# Substitutions in a minibinder against an Rrf2 family regulator

The target is an Rrf2 family transcriptional regulator from unclassified Elusimicrobiota.

Target sequence: MKFFKKNTDYAVRAIMYLARNRDRFISSSEISEKEGISLYFMRRILQILTNKKIVTSKEGISGGVKLSADVNTINVAKLMKIFQGRIELSDCKLKKDACPKRSQCVIRKRIKYIESKVITEFNNITVEGLLKDWEVARWK

Starting binder: GPAAEAALMEEMLAFVREQIKKGNSETAFELFKEKNKDQPALFERAFDLMLKTKAGDEVMEEAMAQD

A model of the two together, with the target as the first chain:
Amino acid sequence: MKFFKKNTDYAVRAIMYLARNRDRFISSSEISEKEGISLYFMRRILQILTNKKIVTSKEGISGGVKLSADVNTINVAKLMKIFQGRIELSDCKLKKDACPKRSQCVIRKRIKYIESKVITEFNNITVEGLLKDWEVARWK
Amino acid sequence: GPAAEAALMEEMLAFVREQIKKGNSETAFELFKEKNKDQPALFERAFDLMLKTKAGDEVMEEAMAQD
Repeated sequence: MKFFKKNTDYAVRAIMYLARNRDRFISSSEISEKEGISLYFMRRILQILTNKKIVTSKEGISGGVKLSADVNTINVAKLMKIFQGRIELSDCKLKKDACPKRSQCVIRKRIKYIESKVITEFNNITVEGLLKDWEVARWK
Repeated sequence: GPAAEAALMEEMLAFVREQIKKGNSETAFELFKEKNKDQPALFERAFDLMLKTKAGDEVMEEAMAQD
């Protein structure tokens, strides 16, 4: 069971790279090369981020993308929702309108509480926080 | 032209789907680009066209999914 998927990881890494290079437009090729991500996957990631107004794009030979959202407003929960969908710990049927049995209702309430705590923890992981971690990380 | 772009896009979709079956999703587009290195502008226009289609969205989602 994996909660943090490849597409979200690529998006986080792309956004961190853009945040460290805010003063210029950056090509998808540059991000792909520096982060070791397929160019064509990176182009798709950046297309989605542009549509969500997290980055701004510029056309032309010297074009590329630039971060437009504040790094303290971008968090992992938001990116997970965009790239992999809503965090759900139980079958969608259990979340539908009806709890036909009391036993299902009590279990569902407990699972929803855990789900909300997980979402809260991912909301607390901001790009700003990851950038601070990046600055102090040892890398070999 | 537009007919050539659409034709290459359909080839691209078919090629990438086969690469996904083989577990080569990460490199599929780069491999197709290499197969079409004699027509790089047409490749890029076909890729951009693909990204605007429902079939392209589905292929990209499958290719970018884990494994």

All structures and binding effects here were computed, not measured in a laboratory.

## Phe29Met and Met60Glu

Binder Phe29 rested against target Tyr40, and Met60 against target Phe41 and Arg44. The mutant bearing both substitutions was predicted to badly underperform the starting design. It had no reliable binding pose, perhaps because glutamate put a charge against Phe41.

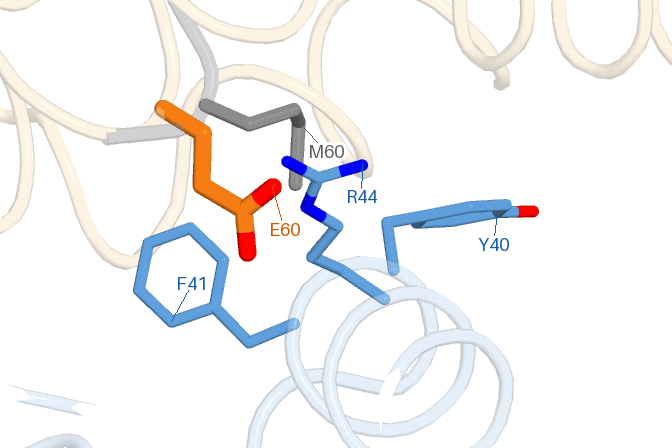
Met60Glu overlaid on the earlier pose near Tyr40, Phe41 and Arg44, with the old side chain gray, the new one orange and target residues blue. Each close-up shows one of several predicted models, with close polar atoms joined by dashes; the text follows the consensus of the predictions, so the two can differ.

## Glu44Asp and Met64Ala

Binder Glu44 formed a salt bridge with target Arg43, while Met64 touched target Asn7, Phe41, Arg44 and Ile45. The pair was a large loss for predicted binding. Asp44 kept the bridge, but Ala64 reached only Phe41, probably leaving a gap. Binder Lys33 also lost its hydrogen bond to Tyr40.

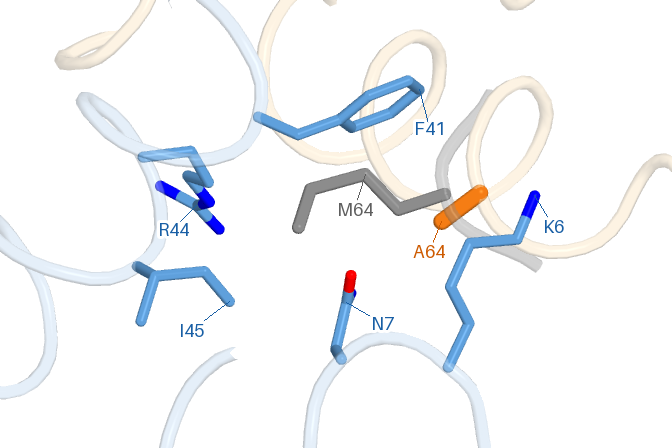
Met64Ala near target Asn7, Phe41, Arg44 and Ile45.

## Glu26Trp, Met60Phe and Ala63Ile

Binder Glu26 paired with target Lys6 and hydrogen-bonded to Tyr10. Like Met60 and Ala63, it also touched Phe41. These changes seemed to hurt modelled binding badly. Trp26 lost the polar bonds, and although Phe60 added target Tyr40 and Ile63 kept Phe41, binder Met64 lost Arg44 and Ile45. The combined bulk may have crowded the interface.

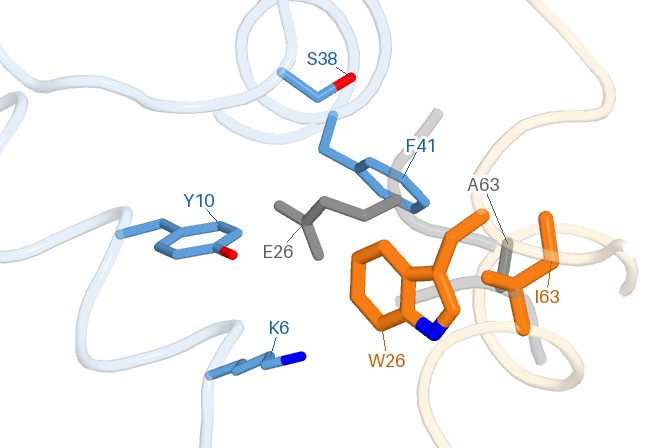
Glu26Trp and Ala63Ile near target Lys6, Tyr10 and Phe41.

## Lys33Ile, Met60Ile and Ala65Glu

Binder Lys33 hydrogen-bonded to target Tyr40, Met60 lay against Phe41 and Arg44, and Ala65 had no lasting contact. This mutant fell far below the working design, still the original, in prediction. Its placement was uncertain, though an isoleucine side chain could not have replaced that hydrogen bond.

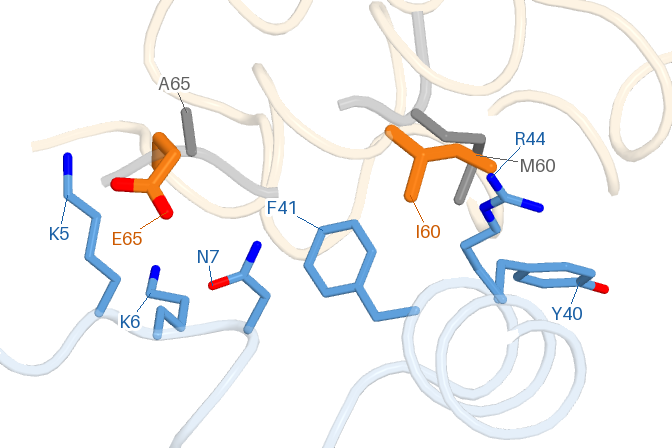
Met60Ile and Ala65Glu with target Lys6, Phe41 and Arg44.

## Ser25Glu, Met60Tyr and Ala65Ile

Binder Ser25 grazed target Phe41, Met60 sat against Phe41 and Arg44, and Ala65 had no steady partner. The set was a heavy loss for computed binding. No dependable pose emerged to show why.

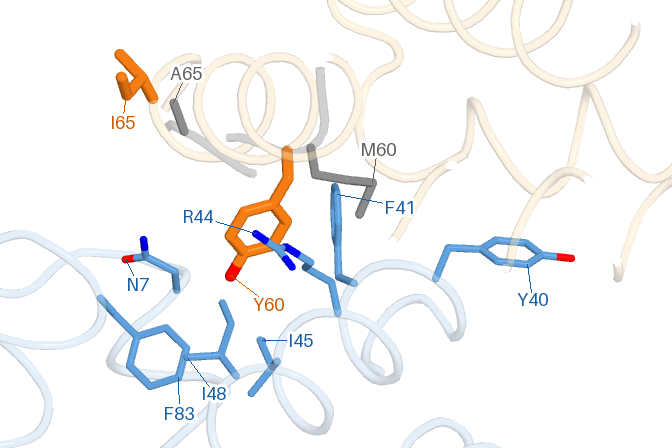
Met60Tyr and Ala65Ile with target Tyr40, Phe41 and Arg44.

## Leu51Met and Met60Phe

Binder Leu51, in helix 3, only brushed target Arg44 and Gln47. Met60, in helix 4, contacted Phe41 and Arg44. The changes seemed to help predicted binding, and this became the working design.

Met51 settled against target Arg43, Arg44 and Gln47, with a backbone hydrogen bond to Gln47, while Phe60 kept its predecessor's partners. Flexible methionine may follow those long side chains better, and a phenyl ring suits aromatic and arginine neighbors. Phe60 had also appeared in a much poorer mutant, so the accompanying substitutions mattered.

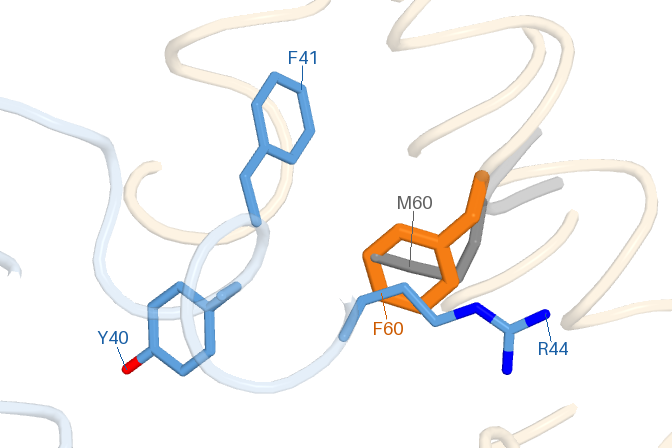
Met60Phe beside target Tyr40, Phe41 and Arg44.

## Phe29Ala, Lys33Ile and Ala63Phe

Binder Phe29 and Lys33 both engaged target Tyr40, and Ala63 touched Phe41. The mutant was predicted to do far worse than the working design. It could not be placed reliably, plausibly because Tyr40 lost both an aromatic neighbor and a hydrogen-bond partner.

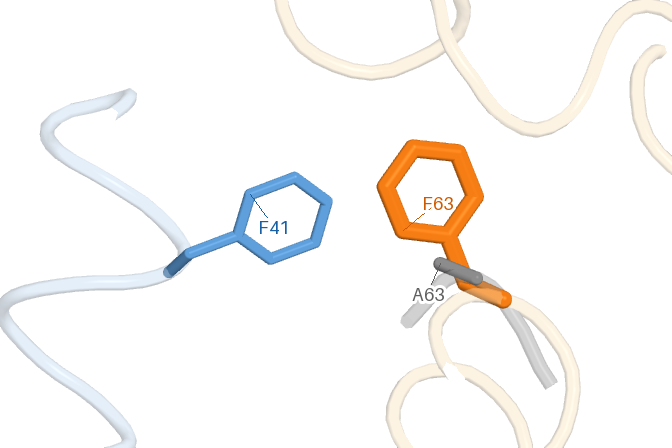
Ala63Phe beside target Phe41.

## Phe29Tyr and Asp57Lys

Binder Phe29 leaned on target Tyr40, and Asp57 formed a salt bridge with Arg44. The pair was a major loss for modelled binding. Tyr29 touched both Tyr40 and Phe41, but Lys57 found no steady partner, and binder Met51 lost Arg43 and Gln47. Repulsion between the lysine and Arg44 may have contributed.

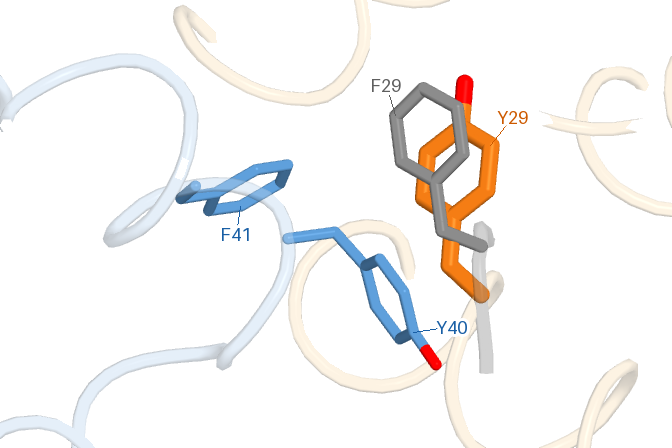
Phe29Tyr beside target Tyr40 and Phe41.

## Phe29Met, Asp57Lys and Ala63Asp

Binder Phe29, Asp57 and Ala63 contacted target Tyr40, Arg44 and Phe41, respectively. The changes seemed to hurt computed binding severely, leaving no trustworthy pose. Reversing the charge beside Arg44 and adding one beside Phe41 were both plausible causes.

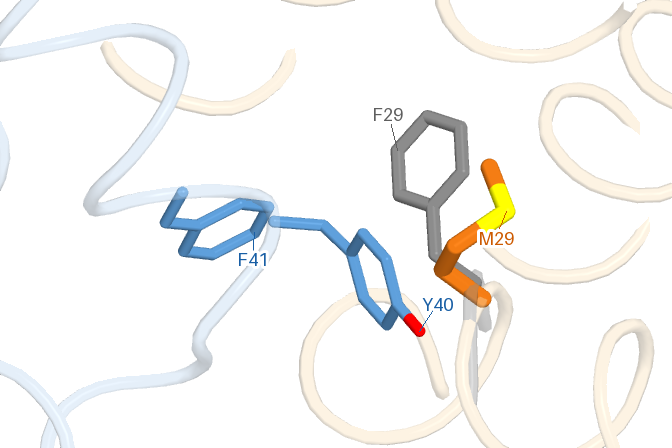
Phe29Met overlaid on the earlier pose near target Tyr40 and Phe41.

## Glu26Leu and Glu44Tyr

Binder Glu26 engaged target Lys6, Tyr10 and Phe41, while Glu44 paired with Arg43. This mutant greatly underperformed the working design in prediction. Leu26 kept only Phe41, and Tyr44 merely skimmed target Leu39, Tyr40 and Arg43. Binder Lys33 lost its bond to Tyr40, and Met51 lost Arg43. Neutral side chains apparently could not make up for the salt bridges.

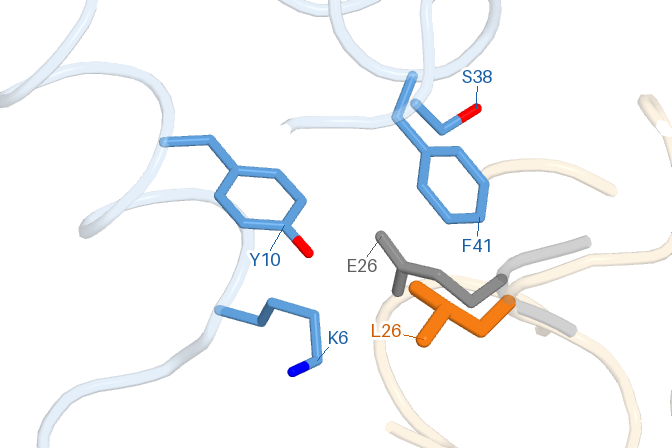
Glu26Leu near target Lys6, Tyr10 and Phe41.

## Glu10Gln, Lys33Glu and Asp48Glu

Binder Glu10 had no stable target contact, Lys33 hydrogen-bonded to Tyr40, and Asp48 paired with Arg43. The set was a gain for predicted binding and was carried forward.

Glu33 both hydrogen-bonded to Tyr40 and nestled against it, and Glu48 kept the salt bridge. Gln10 stayed out of contact, while binder Met51 lost Arg43. An acid at 33 may suit this positively charged target surface, though its effect was not isolated.

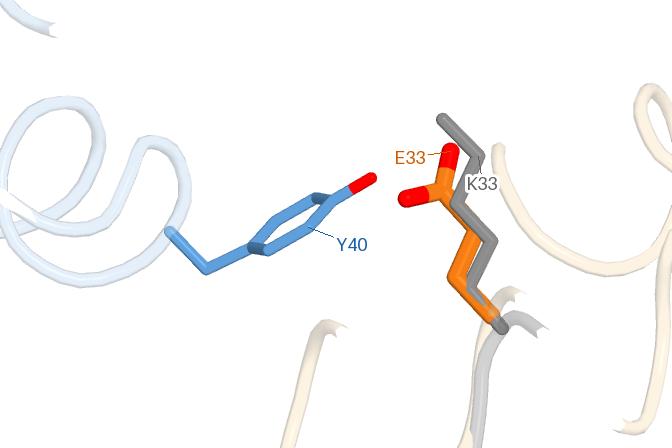
Lys33Glu beside target Tyr40.

## Phe29Gln, Phe43Tyr and Phe60Tyr

Binder Phe29 touched target Tyr40 and Phe41, Phe43 touched Tyr40, and Phe60 touched Phe41 and Arg44. The changes seemed to hurt modelled binding greatly, and the pose was unresolved. Each added polarity, which may have disrupted the aromatic cluster.

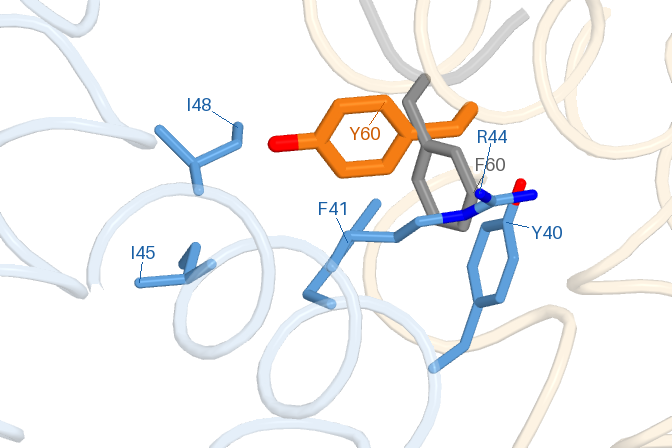
Phe60Tyr near target Tyr40, Phe41 and Arg44.

## Glu33Lys and Met51Leu

These substitutions restored original residues. Binder Glu33 had engaged target Tyr40, and Met51 had contacted Arg44 and Gln47. The mutant was predicted to trail the working design by a wide margin.

Lys33 hardly reached Tyr40, and Leu51 kept Arg44 and the backbone bond but no longer packed against Gln47. Binder Glu30 also lost hydrogen bonds to target Ser38 and the Leu39 backbone. This supported Glu33 and Met51 as a pair without separating their contributions.

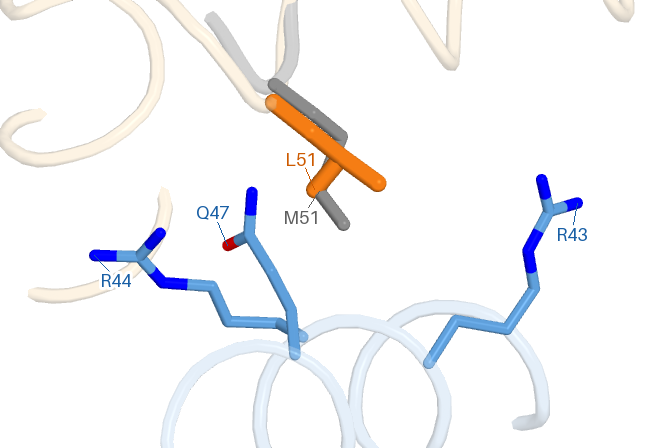
Met51Leu near target Arg43, Arg44 and Gln47.

## Glu26Tyr, Glu30Val and Phe60Glu

Binder Glu26 engaged target Lys6, Tyr10 and Phe41. Glu30 contacted Ser38, Leu39 and Tyr40, and Phe60 lay against Phe41 and Arg44. The trio was a large loss for computed binding, with no credible pose. Removing polar anchors while adding a charge beside Phe41 probably mismatched the surface.

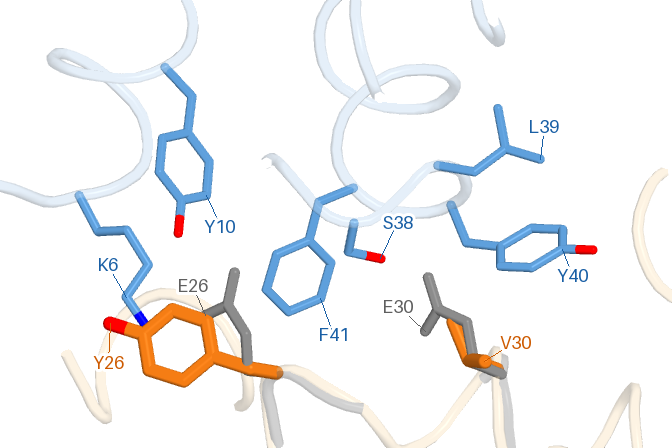
Glu26Tyr and Glu30Val overlaid on the earlier pose near target Lys6, Tyr10, Ser38 and Leu39.

## Lys54Gly, Glu61Asp and Met64Phe

Binder Lys54, in a loop, had no steady contact, and Glu61 grazed target Phe83. Met64 touched Asn7, Phe41, Arg44 and Ile45. The changes seemed to help predicted binding, giving a new working design.

Phe64 kept those partners and added target Tyr10, although binder Phe29 lost Phe41. Neither Gly54 nor Asp61 held a contact. The ring may have filled its site better, consistent with the poor Ala64 mutant, but the other substitutions could have contributed.

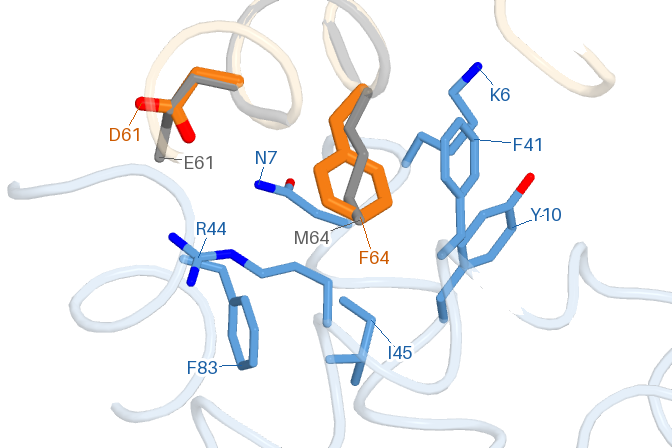
Met64Phe and Glu61Asp with target Tyr10, Phe41, Ile45 and Phe83.

## Glu30Asp, Thr53Ser and Ala63Phe

Binder Glu30 hydrogen-bonded to target Ser38 and the Leu39 backbone and touched Tyr40. Thr53 had no lasting contact, and Ala63 touched Phe41. This mutant was predicted to fall far short of the working design.

Asp30 kept only Tyr40, probably being too short for the hydrogen bonds, and Ser53 remained uninvolved. Phe63 reached target Lys6, Tyr10 and Phe41, and neighboring contacts shifted: binder Glu26 lost Phe41, Phe64 traded Arg44 for Lys6, and Gln66 lost its backbone bond to Lys6. The added ring may have crowded them.

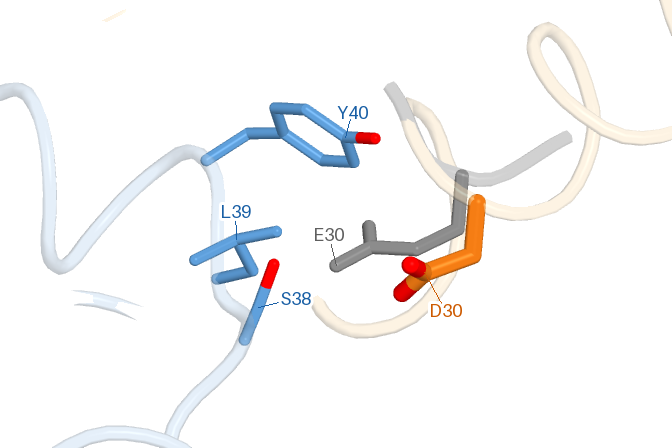
Glu30Asp near target Ser38, Leu39 and Tyr40.

## What this target wants from a binder

The best design carried Glu10Gln, Lys33Glu, Asp48Glu, Leu51Met, Lys54Gly, Met60Phe, Glu61Asp and Met64Phe. It was predicted to bind far better than the original, with a confidently modelled interface.

Final binder: GPAAEAALMQEMLAFVREQIKKGNSETAFELFEEKNKDQPALFERAFELMMKTGAGDEVFDEAFAQD

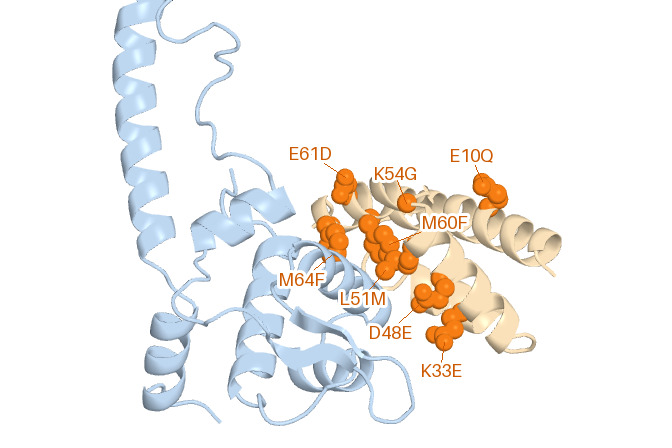
The final complex, with the target pale blue, the binder pale orange and substituted side chains as orange spheres.

The predictions favored a nonpolar center. Binder Phe29, Phe43 and Phe47 surrounded target Tyr40, Phe60 and Phe64 covered Phe41 and Arg44, and Met51 lay along Arg43, Arg44 and Gln47.

Around that center, they favored acids. Binder Glu26 paired with target Lys6, Glu44 and Glu48 with Arg43, Asp57 with Arg44, and Asp67 with Lys2. Glu30 hydrogen-bonded to Ser38 and the Leu39 backbone, and Glu33 to Tyr40.

The predictions argued against replacing Phe29, removing the acids at 26 or 57, shortening Glu30 or Met64, putting polar groups at 60, or enlarging Ala63. Every substitution was tested alongside others, so these preferences remain inferences from combinations.